# Substitutions in a minibinder against a Rhodobacterales sulfotransferase

The surface covered by the binder, on a sulfotransferase family protein from Rhodobacterales, was rich in arginine and lysine, with hydrophobic patches among the charges. The starting design, an 83-residue minibinder, laid its first and fourth helices against this surface and ran a central loop along it. All structures and binding effects described here were computed, not measured.

Target sequence: MTKPDMGNRSKRWRPRKWARGLYRRINPGFERHVMWLPEAQIGYFRVAKAANSSIRTALALAFDLTSTAGRRPSKDAFWAEQDRDRVWRMRPAAYALHPATRAGWSFTFVRHPVSRLYSCWNNKVVENPVLLPRMAEMGITRGMDFDAFVEVVARTPDAKSEIHLRSQTSIVSWRGRVLPDFVGRVENVEADWNHVRYEIQMRCGIDPGPMRRHNMRGQTGPEIAETLSPETRARIATRYAEDFRLFYPDDAEAERD

Starting binder sequence: MSARELLDFLNGETEDDLREDRRRRAQGYGNYNGDDEDPAAARRRALASGMTEAEYVQQLQREQEQDAQDALDEADEDLRRLR

The two are predicted to dock like this:
Amino acid sequence: MTKPDMGNRSKRWRPRKWARGLYRRINPGFERHVMWLPEAQIGYFRVAKAANSSIRTALALAFDLTSTAGRRPSKDAFWAEQDRDRVWRMRPAAYALHPATRAGWSFTFVRHPVSRLYSCWNNKVVENPVLLPRMAEMGITRGMDFDAFVEVVARTPDAKSEIHLRSQTSIVSWRGRVLPDFVGRVENVEADWNHVRYEIQMRCGIDPGPMRRHNMRGQTGPEIAETLSPETRARIATRYAEDFRLFYPDDAEAERD
Amino acid sequence: MSARELLDFLNGETEDDLREDRRRRAQGYGNYNGDDEDPAAARRRALASGMTEAEYVQQLQREQEQDAQDALDEADEDLRRLR
Repeated sequence: MTKPDMGNRSKRWRPRKWARGLYRRINPGFERHVMWLPEAQIGYFRVAKAANSSIRTALALAFDLTSTAGRRPSKDAFWAEQDRDRVWRMRPAAYALHPATRAGWSFTFVRHPVSRLYSCWNNKVVENPVLLPRMAEMGITRGMDFDAFVEVVARTPDAKSEIHLRSQTSIVSWRGRVLPDFVGRVENVEADWNHVRYEIQMRCGIDPGPMRRHNMRGQTGPEIAETLSPETRARIATRYAEDFRLFYPDDAEAERD
Repeated sequence: MSARELLDFLNGETEDDLREDRRRRAQGYGNYNGDDEDPAAARRRALASGMTEAEYVQQLQREQEQDAQDALDEADEDLRRLR
């Protein structure tokens, strides 16, 4: 739409309001977190706390993306500068349906749900002086201990949760289907990132190189889980059951015990 | 329909949607900034460089304010492209 029609604005917008309601019902409120590189034909599904900043930095370097405002690739604004040009930011439904992505290759990285949740708590609830407003609306308070935090997260439906707290399954899926062609795990980052490098190199002739920095905590998900009360472990296992089933099936059996 | 127009349609980007998204961004929704950074290491580096704890906290607050403003600027640009 290049220019609004002065005489017909009210007619055009009225049908769109109810149609928008229907469209939103079948495409529930996910952010435009899929990053599509139309020249490279590579897609990246961003999962919070699962190497997202490191991967964005590697992609920016590999594809020579820069910011005229001097922003870092770990910032959303860096990618917004590229938007609808060298980068398309897409909802999962748009990625699944748009013909331009059909022949491309896409990937994501996921993280053990206990480790990811612990990292989010430490970063957003303990160390950050400003609590995200959506987390506050969920009943999260700054400095809240981890057990209390998990209780809030567990009682909040996934679709109503702040984006860092949504299940990884819901982030990377549309209508019950996991969309990325490859799902790496941050616990296997060396091998899985090498697989992504291989795929990008085969498709684009570009090697993104080894992952330069990875900002994960040192303890593994299972190690953290062993420090938790059985009640807190069970809450996480139930809340993120699909993440365990799809991406960490060996740990799903352990969490059942 | 152009590839970009189809993208906008599939992303659900009506004027009402973009205004709602702008309000959500003002409230901090969908923020992935600094997602994988190690805050403890960043804090240690800042303090080692001579920054006080209060200065470090103030820096984090300024960064969050800038991120919020950037998100609003992005939402304003989304609305502008409809015109």

## 1. Q64R and D67T

With Q64R and D67T, predicted affinity fell sharply. In the binder's fourth helix, Q64 had rested on target V130 and D67 had formed a salt bridge with target K75. The variant could not be placed reliably, perhaps because it added positive charge and removed negative charge opposite a basic surface.

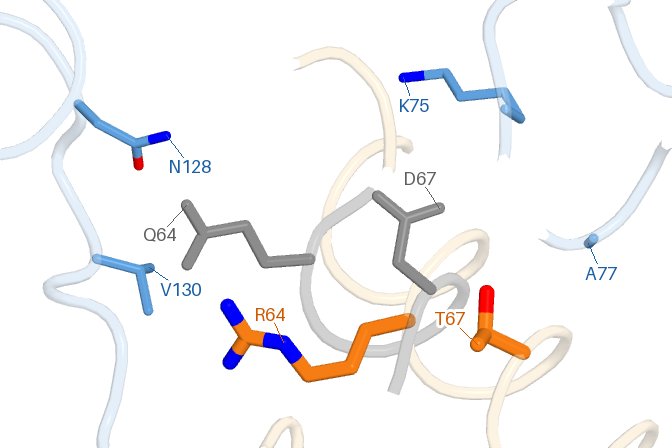
Q64R and D67T near target K75 and V130, with old side chains gray, new ones orange and target residues blue. These views use one predicted model apiece and draw its polar contacts as dashes; the description keeps to bonds found in a majority of the models.

## 2. D35L and E37Y

The D35L/E37Y variant showed greatly reduced predicted binding. In the central loop, D35 had hydrogen-bonded to the target's K49 backbone and H164, while E37 had paired with target R72. Neither replacement could supply a carboxylate, which may explain why no dependable pose emerged.

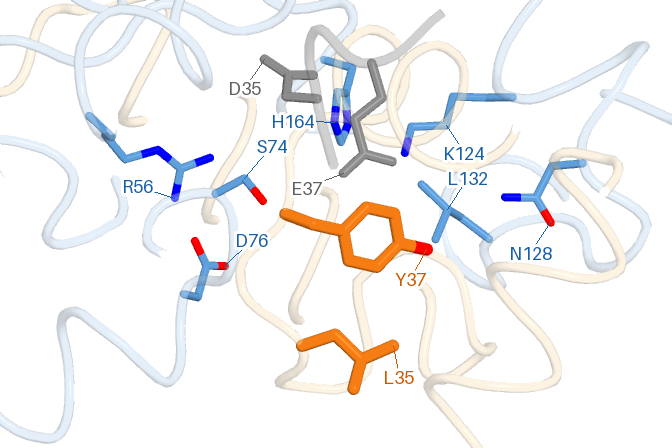
D35L and E37Y, laid onto the earlier pose, near target S74, K124 and H164.

## 3. A3F, D16S and E37Q

A3F, D16S and E37Q were expected to weaken binding greatly. First-helix A3 had contacted target W88 and H98, second-helix D16 had only grazed target R20, and E37 had bridged to target R72. The variant's placement was uncertain, and either the added bulk or the lost charges could have been responsible.

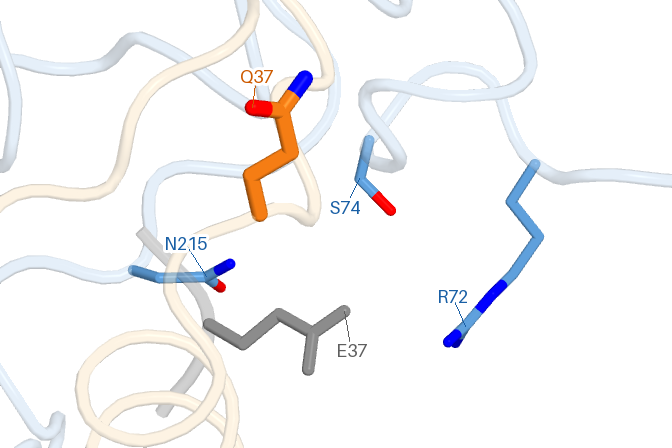
E37Q, laid onto the earlier pose, near target R72 and S74.

## 4. Y32Q, D35G and D67T

Compared with the running best, Y32Q, D35G and D67T produced far looser modelled binding. Loop residue Y32 had nestled among target H33, R46, A48 and I163. Removing its ring, together with the D35 hydrogen bonds and the D67 bridge to target K75, probably stripped away too much support, and no credible complex was obtained.

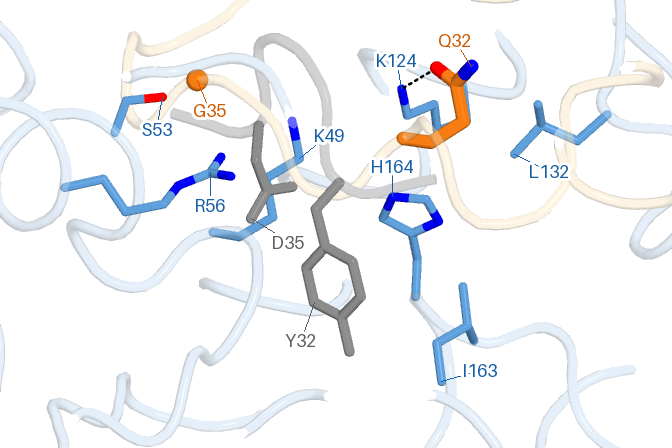
Y32Q and D35G near target K49, S53, I163 and H164.

## 5. R25G and L60G

With R25G and L60G, computed affinity dropped steeply. Second-helix R25 had lain near the like charges of target R32 and R89, and fourth-helix L60 had leaned on target P129. Any relief from repulsion may have been outweighed by placing flexible glycines in helices, as the variant found no trustworthy pose.

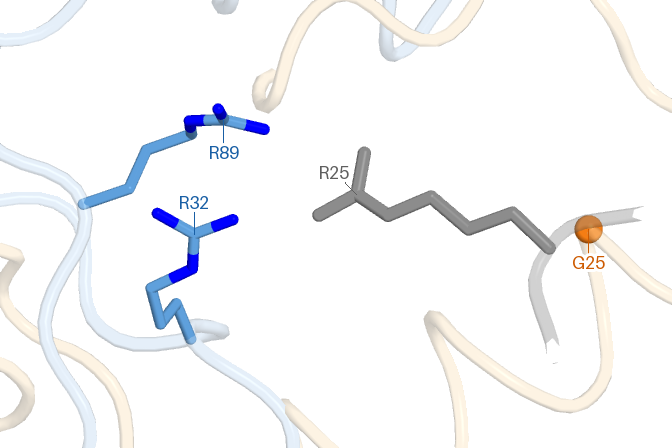
R25G, laid onto the earlier pose, near target R32 and R89.

## 6. R25N, N33L and D35W

The R25N/N33L/D35W variant showed reduced predicted binding and adopted a different pose. Loop residue N33 had contacted target K75 and hydrogen-bonded to the target D76 backbone, whereas L33 merely brushed target I163. W35 lay against target R134, having lost the aspartate's hydrogen bonds, and N25 moved beside target R71, A77 and A80. The hydrophobic replacements apparently could not hold the loop in its polar site.

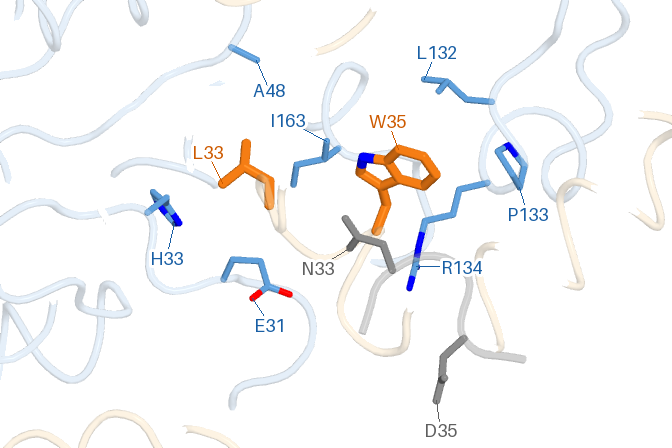
D35W and N33L, with the old binder laid onto the new pose, near target R134 and I163.

## 7. D21N, R24F and D67S

D21N, R24F and D67S were predicted to weaken binding severely. In the second helix, D21 had made no steady contact, but R24 had paired with target E31. That salt bridge and the one from D67 to target K75 were both removed, plausibly contributing to the lack of a reliable pose.

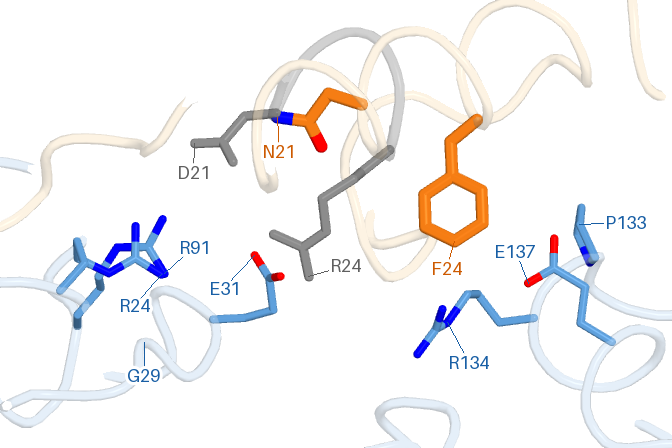
R24F and D21N near target E31, R91 and R134.

## 8. L10I and D36L

Relative to the running best, L10I and D36L gave much looser computed binding. First-helix L10 had fitted against target A94, L97 and H98, and loop residue D36 had hydrogen-bonded to the backbone of target A51, N52 and S53. A leucine side chain cannot accept such bonds, and isoleucine's branching may have fitted poorly. The binding mode was left unresolved.

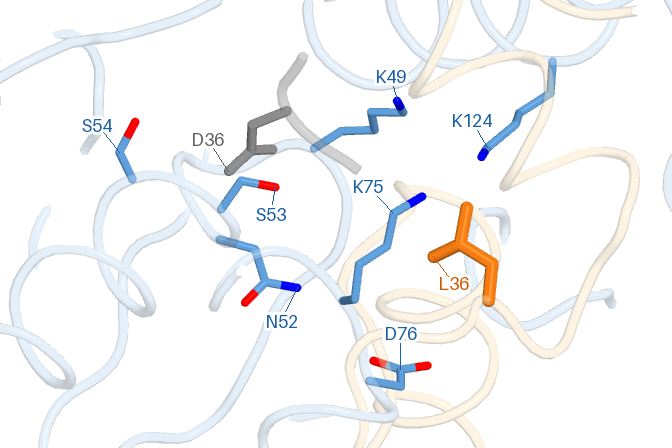
D36L, laid onto the earlier pose, near target K49, N52 and S53.

## 9. A3E and L60A

With A3E and L60A, predicted affinity rose sharply. E3 kept alanine's contact with target W88 and its backbone hydrogen bond to target H98, and now also packed against that histidine. A60 still touched target P129 and, unlike glycine, favors a helix. Elsewhere, binder T14 reached target R20 and binder E37 bonded to target S74, although binder R4 lost its bridge to target D85. These modest changes did not fully explain so large a gain. The variant became the running best.

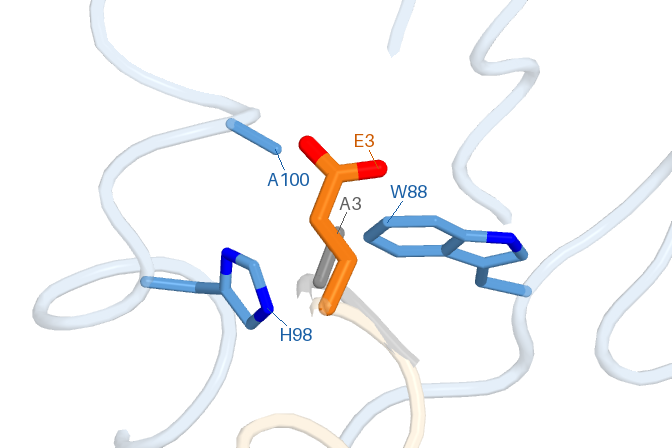
A3E near target W88, H98 and A100.

## 10. L10D and D36R

The L10D/D36R variant showed far weaker modelled binding and could not be positioned with confidence. L10D put a charge where leucine had packed against target Y23, A94, L97 and H98. D36R put a hydrogen-bond donor where an acceptor had met the backbone of target A51 to S53. Either mismatch might have sufficed.

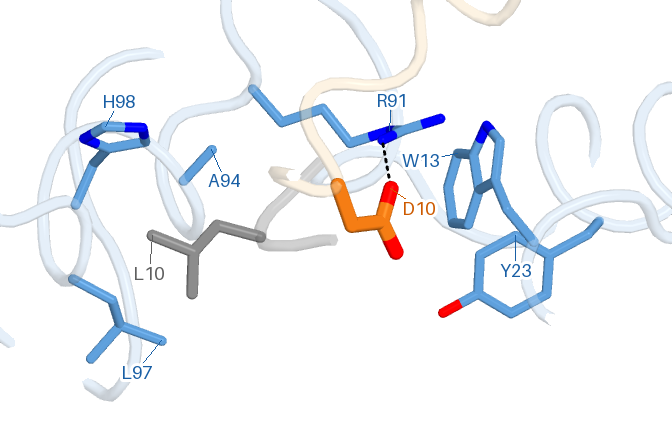
L10D near target Y23, A94, L97 and H98.

## 11. Y29F and D36E

Y29F and D36E were expected to weaken binding greatly. Loop residue F29 still lay on target R134 but lost tyrosine's hydrogen bond to it and its contact with target K160. E36 bonded to the backbone of target K49 instead of A51 to S53. The pose shifted, and binder R24 parted from target E31. Keeping the ring and the charge was not enough, suggesting that the hydroxyl, the acid's length or both mattered.

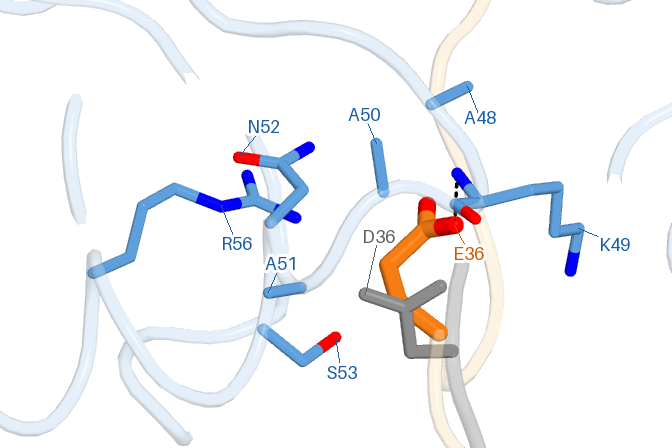
D36E near target K49, A51, N52 and S53.

## 12. D16E and D17M

Compared with the running best, D16E and D17M produced tighter predicted binding. In the second helix, D16 had by now paired with target R20, and the longer E16 reached target R24 as well. M17 gave up aspartate's bridges to those arginines and settled against target Y23 and F30. Glutamate thus seemed to take over the charge pairing while methionine added hydrophobic contact. Both substitutions were carried forward.

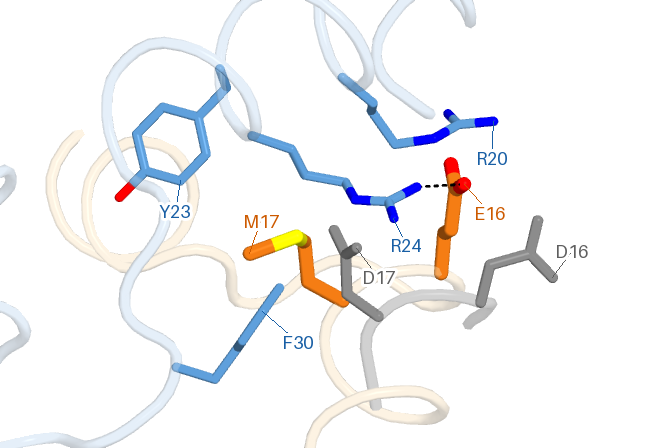
D17M and D16E near target R20, Y23, R24 and F30.

## 13. M17D, D21Y and D38S

With M17D, D21Y and D38S, computed affinity rose. D17 regained its bridges to target R20 and R24. Y21 exchanged a salt bridge that D21 had acquired with target R32 for packing against target F30 and R32, perhaps compensating for the departed methionine. In the loop, S38 removed a negative charge near target E127 and scarcely touched it. Binder F9 also gained contact with target A19 and R20. No substitution could be credited alone, and the variant became the running best.

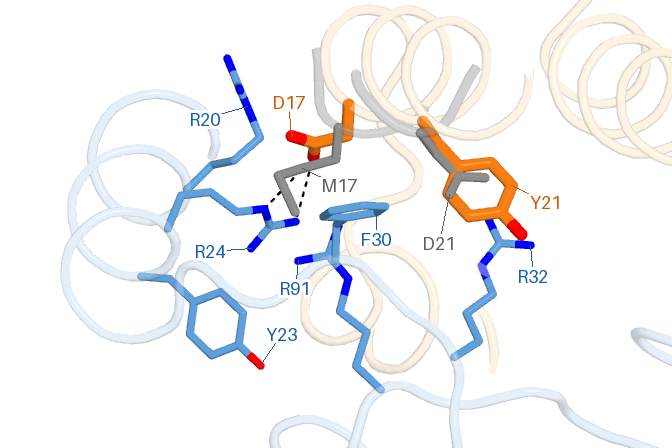
M17D and D21Y near target R20, R24, F30 and R32.

## 14. G12L and D35S

The G12L/D35S variant showed greatly reduced predicted binding, with no convincing pose. G12, just after the first helix, had made only glancing contact with target R91, and leucine may have restricted the backbone there. D35 now formed a salt bridge with target K124, which serine could not maintain.

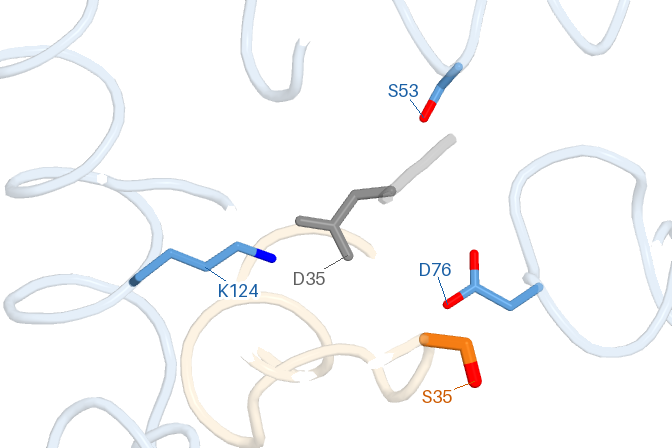
D35S, laid onto the earlier pose, near target S53, D76 and K124.

## 15. Y21K and Y32F

Y21K and Y32F were predicted to weaken binding. K21 still touched target F30 but brought a positive charge close to target R32. F32 retained the ring's packing against target H33, R46, D76 and I163, but its hydrogen bonds to H33 and its backbone bond to D76 disappeared. Repulsion and the missing hydroxyl were both plausible causes.

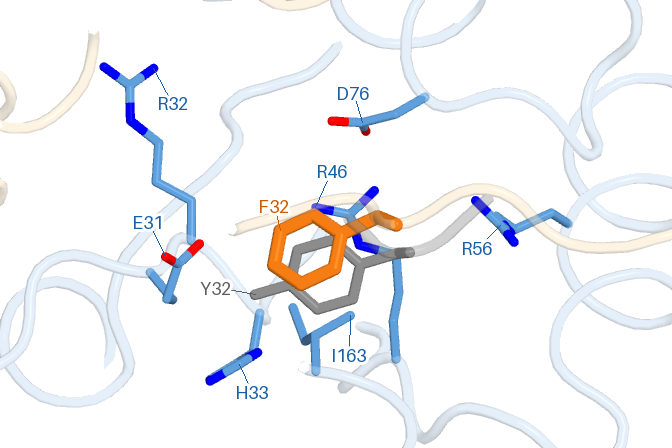
Y32F near target H33, R46, D76 and I163.

## The best design and what the target favors

Variant 13 was the overall best, with a confidently modelled interface and much stronger predicted binding than the start. It carried A3E, D16E, D21Y, D38S and L60A, with position 17 restored to aspartate.

Final binder sequence: MSERELLDFLNGETEEDLREYRRRRAQGYGNYNGDDESPAAARRRALASGMTEAEYVQQAQREQEQDAQDALDEADEDLRRLR

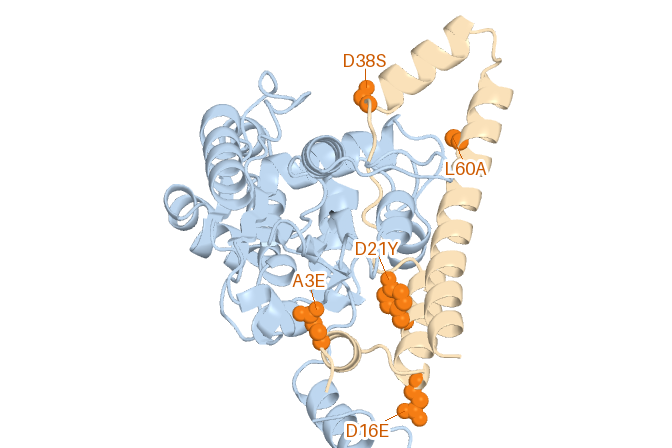
The whole final complex, with the target pale blue, the binder pale orange and side chains that differ from the start as orange spheres.

Because substitutions always came in groups, preferences at single positions remained inferences. The predictions favored hydrophobic binder residues L7, F9 and L10 against the target patch around Y23, W88, M90 and H98, with glutamate at the neighboring position 3. They also favored tyrosines at binder positions 21, 29 and 32, facing target F30, R134 and H33, respectively. Alanine was enough at position 60, opposite target P129.

The remaining interface was largely polar. The predictions favored N33, D35 and D36 in the binder's loop, with the aspartates finally pairing with target K124 and R72. Binder acids at 16 and 17 met target R20 and R24, while those at 67, 70, 74 and 78 met target K75, R71, R89 and R32. Every variant that replaced D35, D36, E37 or D67 fared worse. The predictions argued against those replacements, and against glycine in helices, charge at position 10, and like charges such as binder K21 beside target R32 or binder D38 beside target E127.